Biochemist: What is the target, and where does the binder sit?

Structural biologist: It is a nucleotide-binding protein from the Terrabacteria group, possibly just one domain. The site combines a hydrophobic helix-and-loop stretch, an arginine-rich helix and a largely nonpolar pocket.

Biochemist: The target sequence is MKAVVNATPLIALSLTGHLDVLSQLFAEVYVPQSVYEEVVTQGRDRPGSSRVKRVDWLKIQQTTLTSPMPALLMGLDVGEQDVILLGQEISADWLIIDERLGRRIAQAMGFRVKGTLGILLIAYQAGLLSQSDAIKAAETLTHSSVRLSSKLLEWFNQQLERE

The starting design, an 86-residue minibinder, is DEDDSGLSPAERRARFRRQLRSLLKAYKIARRAGDPSAREVFQRMVDLSDEYLASSGDNEDFKAIIRDVFDELEDDDDDDLFDFFN

Predicted structure:
């Protein structure tokens, strides 16, 4: 399974200390060149960017723009545009995007899509995270620059109790 | 400002926004029902948007329209619930 990951999930998973769940869940993890530069070069002094720079399993790849981008993608920032375009180019199975509009467009284009909390839930259900690790990860994200709705966090915790 | 066109730029903008909104409504209904026509409806949204942008040429206004239409019709909590569990 191939996944393409946006900047926010990379930073968010790095902040939780569980960035490596991506390499455990997916055979290949891709990041567009623009997203990688946003995280590790432009955000080098931000929390979380140094771990992204240190991992060796990320496949950094530049999109090859051989046809016009669909106009609907213009509502997205450049990183989200490149996640979707790279996903098309490599026939990715999964796109990892937290921003709502990006997720909707990617799903409509036929991708399977998850955000950071969805990845953490899958990792928990697969036995890669303990319940306490998953709860701690959500708490870390609540106090970070990654904004999560209280309702989404409530649903996340409910799933941890069921499991 | 052109008198011989069927619609002014503002009227074309309003029609595009209305048509996109209608297609997004139909898309959301089909997607939540698991109806395979959802992809065809989405493709019509793509084609409509490509045609409109090509004629208007105003990238920043186009971005605003896309964001406004999606924000107007998205129920943030219900859509997040659907995506989180599916």
């Amino acid at each position: 399974m191939k996944a393409v990951v946006n900047a926010t999930p990379l930073i968010a998973l790095s902040l939780t200390g569980h960035l490596d769940v991506l390499s455990q869940l997916f055979a290949e993890v891709y990041v567009p060149q623009s997203v990688y530069e946003e995280v590790v070069t432009q955000g080098r002094d931000r929390p979380g960017s140094s771990r992204v720079k240190r991992v060796d399993w990320l496949k950094i790849q530049q999109t090859t723009l051989t046809s016009p981008m669909p106009a609907l993608l213009m509502g997205l920032d450049v990183g989200e545009q490149d996640v979707i375009l790279l996903g098309q180019e490599i026939s990715a199975d999964w796109l990892i995007i937290d921003e709502r509009l990006g997720r909707r467009i990617a799903q409509a284009m036929g991708f399977r899509v998850k955000g950071t909390l969805g990845i953490l839930l899958i990792a928990y259900q697969a036995g890669l995270l303990s319940q306490s690790d998953a709860i701690k990860a959500a708490e870390t994200l609540t106090h970070s620059s990654v904004r999560l709705s209280s309702k989404l966090l409530e649903w996340f915790n409910q799933q941890l109790e069921r499991e | 400002d052109e008198d011989d066109s069927g619609l002014s730029p503002a009227e074309r903008r309003a029609r595009f926004r209305r048509q996109l909104r209608s297609l997004l409504k139909a898309y959301k209904i089909a997607r939540r029902a698991g109806d395979p026509s959802a992809r065809e409806v989405f493709q019509r949204m793509v084609d409509l948007s490509d045609e409109y942008l090509a004629s208007s040429g105003d990238n920043e206004d186009f971005k605003a329209i896309i964001r406004d239409v999606f924000d107007e019709l998205e129920d943030d909590d219900d859509d997040d619930l659907f995506d989180f569990f599916n």

How are its mutants judged?

Structural biologist: Every structure and every effect on binding here is computed rather than measured. Each mutant is compared with the parent sequence, meaning the best design so far.

Biochemist: Take D50S+R67K+D76I. Binder D50 and R67 hydrogen-bond to the target backbone at A71 and G75, while binder D76 has no steady partner.

Structural biologist: This mutant comes out far behind in the prediction, with no reliable binding pose. Shorter serine and lysine may not reproduce those hydrogen bonds, though no single replacement can be blamed.

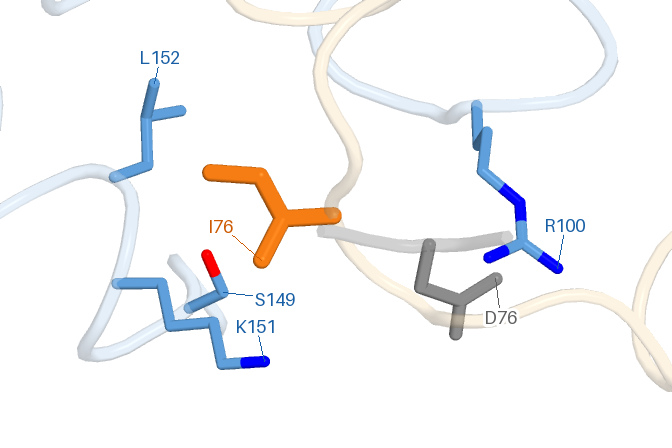
Binder D76I near target R100, S149, K151 and L152, with the old side chain gray, the new one orange and target residues blue. Throughout, dashed lines are the polar contacts of just the one model drawn; the text goes by what most predictions agree on, which may be fewer bonds.

Biochemist: And F42T+D50L+F84W? Besides binder D50's hydrogen bond, this involves F42, against target L72, A108 and M109, and F84, among target L117, L121, L152 and F156.

Structural biologist: The modelled interaction gets much weaker, and the binder has no dependable placement. Threonine offers less hydrophobic surface, leucine's side chain cannot hydrogen-bond, and tryptophan may crowd the pocket. Any could contribute.

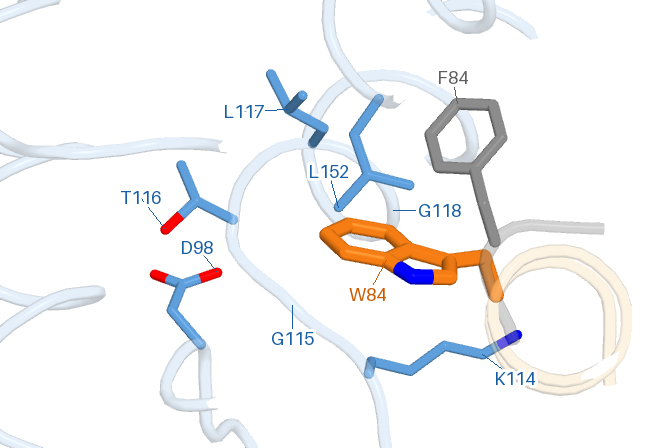
Binder F84W with target D98, K114 to G118 and L152.

Biochemist: What about L20Y+D77S? Binder L20 grazes target L72, and binder D77 forms a salt bridge with target K151.

Structural biologist: The pair is computed to be strongly unfavorable, again without a trustworthy pose. Serine gives up the charge, and tyrosine might disturb the binder's own packing.

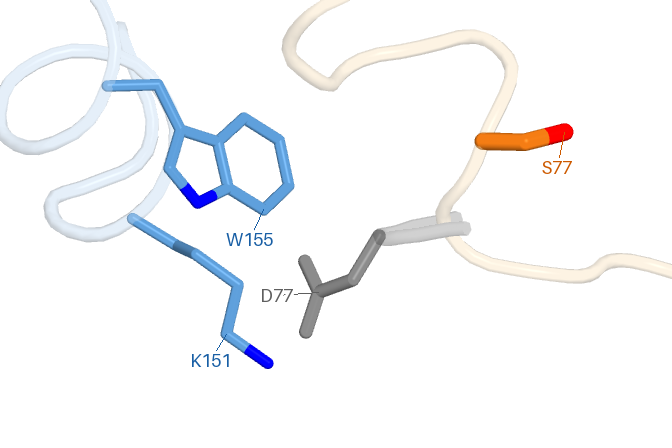
Binder D77S, laid onto the earlier design's pose, with target K151 and W155.

Biochemist: Suppose that same partner of target K151 becomes glutamate, D77E.

Structural biologist: The prediction is essentially unchanged. The salt bridge persists, and binder R67 gains one with target E99. Either acid appears to suit this position, but the parent sequence stays.

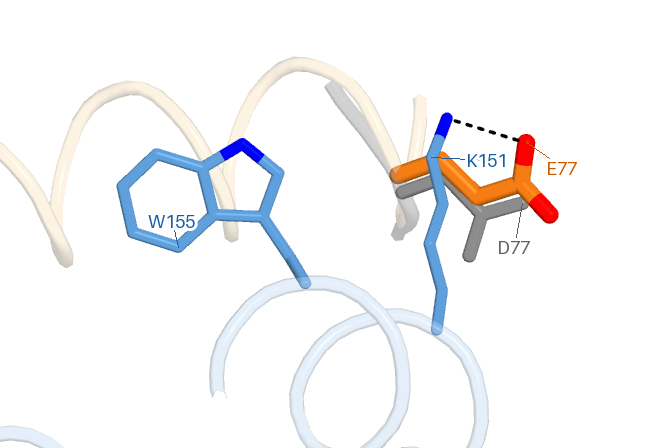
Binder D77E beside target K151 and W155.

Biochemist: Next is D76E+D80A+D83H. Binder D76 has no regular contact, D80 pairs with target R100, R103 and R104, and D83 hydrogen-bonds to target Q107.

Structural biologist: It comes out behind in the prediction. Binder E76 and A80 make no steady contact, H83 lies against target L152 and W155, and binder D77 loses its packing with target K151. Binder D79 and F82 pick up target R100 and Q107, but this rearrangement apparently fails to compensate.

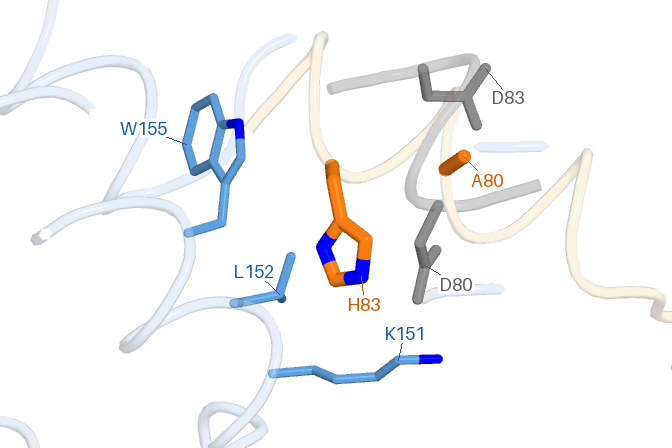
Binder D83H and D80A with target K151, L152 and W155, the old binder laid onto the new pose.

Biochemist: How does V46I fare? Binder V46 only brushes target P70 and L72.

Structural biologist: The modelled interaction holds level. Isoleucine is just as peripheral, and binder F42 slips off target M109. The extra carbon seems to add nothing useful.

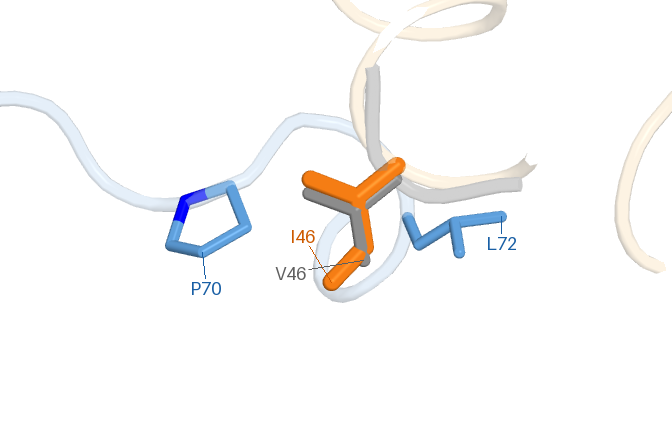
Binder V46I near target P70 and L72.

Biochemist: Consider M45Y+N59I. Binder M45 has slight contact with target L72, and N59 rests on target M74.

Structural biologist: That mutant falls far behind in the prediction and has no credible pose. A ring or a branched side chain might upset the binder's helices, but the contacts don't settle it.

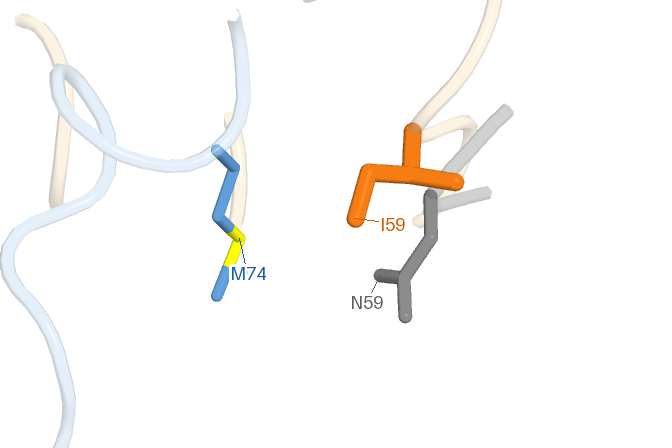
Binder N59I beside target M74.

Biochemist: And R39N+F42Y+F85L? Binder R39 skims target G110, F42 covers target L72, A108 and M109, and F85 meets target W155 and Q159.

Structural biologist: The combination is computed to be unfavorable. Binder N39 has no steady partner, while Y42 keeps the old contacts. Binder L85 retains target W155 and gains a backbone hydrogen bond to K114, but loses Q159. Elsewhere, binder Y27 gains a hydrogen bond, while I66 leaves target G75 and D80 leaves target R103. Losing the ring at 85 or burying a hydroxyl at 42 could be costly.

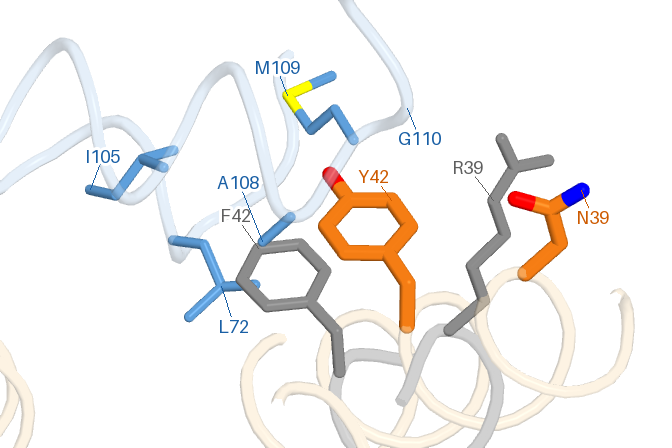
Binder F42Y and R39N with target L72, I105, A108, M109 and G110.

Biochemist: What of S49A+F62V+D79A? Binder S49 touches target L72, F62 lies on target A71 and M74, and D79 is marginally near target R104.

Structural biologist: The computed effect is neutral, so none is kept. Binder A49 adds contact with target A71, V62 hardly reaches its partners, and A79 has none. Small gains and losses may cancel.

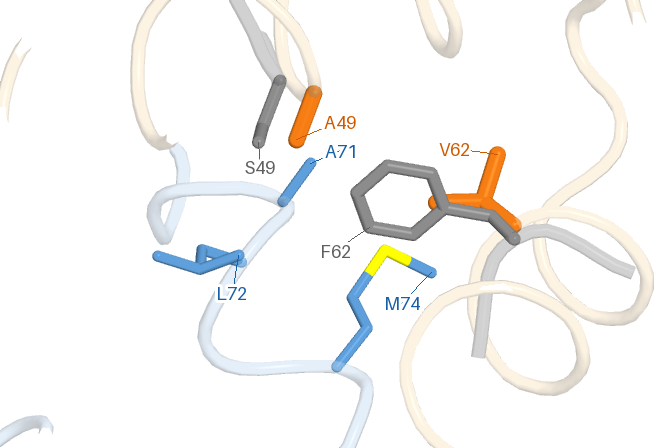
Binder F62V and S49A with target A71, L72 and M74.

Biochemist: Then L53Y+E74D+F84Y. Binder L53 sits on target A71 and M74, E74 pairs with target R104, and F84 occupies the pocket, its backbone bonded to target K114.

Structural biologist: This comes out ahead in the prediction and becomes the parent sequence. Binder Y53 keeps the same partners, and D74 holds its salt bridge while also reaching target R100. Binder Y84 hydrogen-bonds to target D98 and the backbone of T116 and L117, and lies against R103, G115, L117 and L152. Binder F85 gains target L117 and G118. Satisfying polar groups in the pocket plausibly helps, although the tyrosine's share isn't isolated.

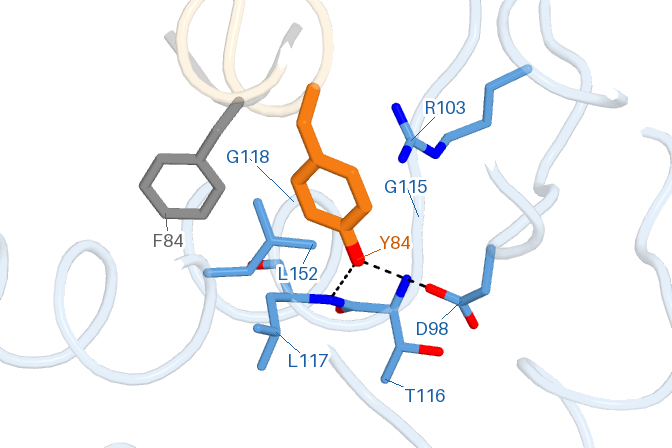
Binder F84Y with target D98, R103, G115 to G118 and L152.

Biochemist: From there, R39M+D76R+Y84M? Binder R39 grazes target M109 and G110, D76 grazes target R100, and Y84 makes the pocket bonds you describe.

Structural biologist: The modelled interaction gets weaker. Binder M39 and R76 remain peripheral. Binder M84 touches target L117 and L152 and bonds to K114 through its backbone, but the tyrosine's hydrogen bonds disappear, and binder F85 loses target K114, L117 and L152. That seems the likeliest cost, though arginine near target R100 could also be repelled.

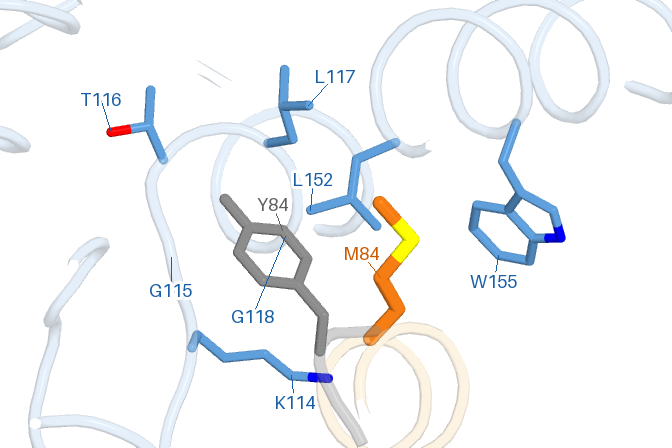
Binder Y84M with target K114 to G118, L152 and W155.

Biochemist: What does F62V do alone? The binder's ring still contacts target A71 and M74.

Structural biologist: Here it is computed to be favorable, and it joins the parent sequence. Valine touches only target M74, while binder S49 gains target A71. Perhaps less bulk lets the helices settle closer. The earlier, neutral mutant containing it had different companions and lacked Y53, so context may matter.

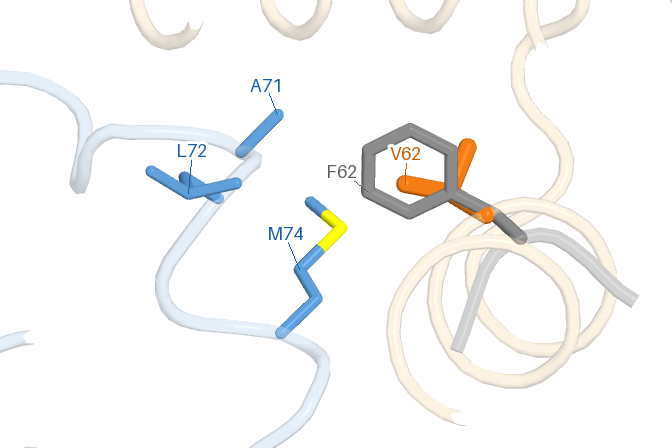
Binder F62V with target A71, L72 and M74.

Biochemist: How about R31F? Binder R31 now has no consistent target contact.

Structural biologist: The prediction hardly moves, and arginine stays. Phenylalanine only brushes target Q107, probably too lightly to matter.

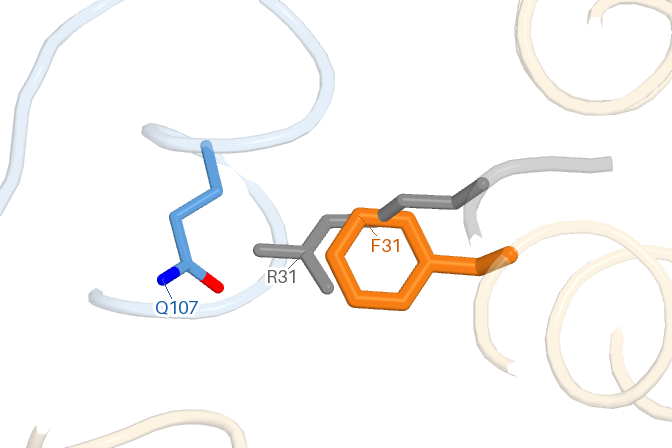
Binder R31F near target Q107.

Biochemist: And D80Y? Binder D80 currently forms salt bridges with target R100 and R103.

Structural biologist: It is level in the prediction and isn't kept. Tyrosine rests against target R100 and L152. Binder D75 takes up salt bridges with target R100 and R104, while binder D74 loses its bonds to them. Neighboring acids and new packing may cover for the missing charge, so D80 looks replaceable in this setting.

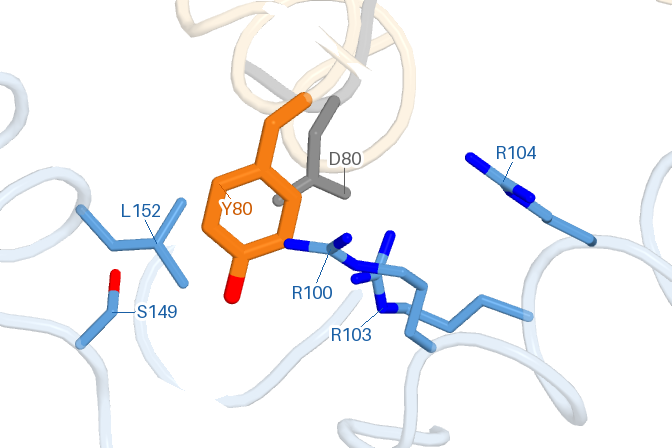
Binder D80Y with target R100, R103, R104, S149 and L152.

Biochemist: What happens with K63R+F70Y? Binder K63 lies against target M74, and F70 against target L101 and I105.

Structural biologist: The modelled interaction gets stronger, and both replacements are kept. Binder R63 hydrogen-bonds to the target backbone at M74 and L76 and packs against M74 and G75, while Y70 keeps the same partners. Arginine's guanidinium suits exposed backbone carbonyls, making it the likelier contributor, though neither replacement appears alone.

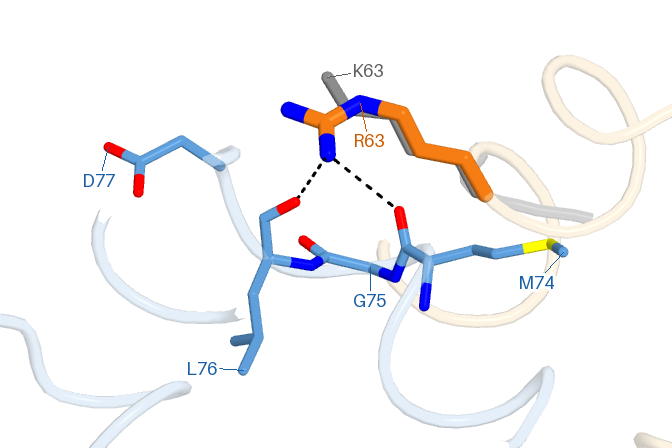
Binder K63R with target M74, G75, L76 and D77.

Biochemist: Which design is best overall?

Structural biologist: That one, carrying L53Y+F62V+K63R+F70Y+E74D+F84Y. It comes out far ahead of the start in the prediction, with a confidently modelled interface. Its sequence is DEDDSGLSPAERRARFRRQLRSLLKAYKIARRAGDPSAREVFQRMVDLSDEYYASSGDNEDVRAIIRDVYDELDDDDDDDLFDYFN

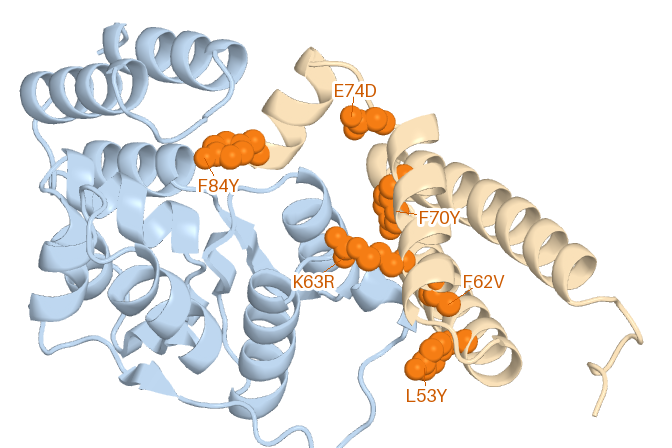
The final complex, with the target pale blue, the binder pale orange and side chains that differ from the start as orange spheres.

Biochemist: So what does this target want from a binder?

Structural biologist: The predictions favor hydrophobic cover for target A71, L72 and M74, from binder F42, Y53, I66 and a compact V62, with backbone hydrogen bonds from binder D50, R63 and R67. They favor an aromatic at binder 70 against target L101 and I105, and acids around binder 74 to 83 facing the target's arginines and K151, with some freedom in placement. In the pocket, they favor binder Y84, combining a ring with hydrogen bonding, beside F85 against target L117, L121, W155 and F156.

Extra hydrophobic bulk at peripheral binder positions 31 and 46 brings no predicted gain. The changes to avoid are removing binder D50, D77 or the rings at 42 and 85, putting methionine or tryptophan at 84, and introducing Y20, Y45 or I59. Each occurs only alongside other replacements, so these warnings are provisional.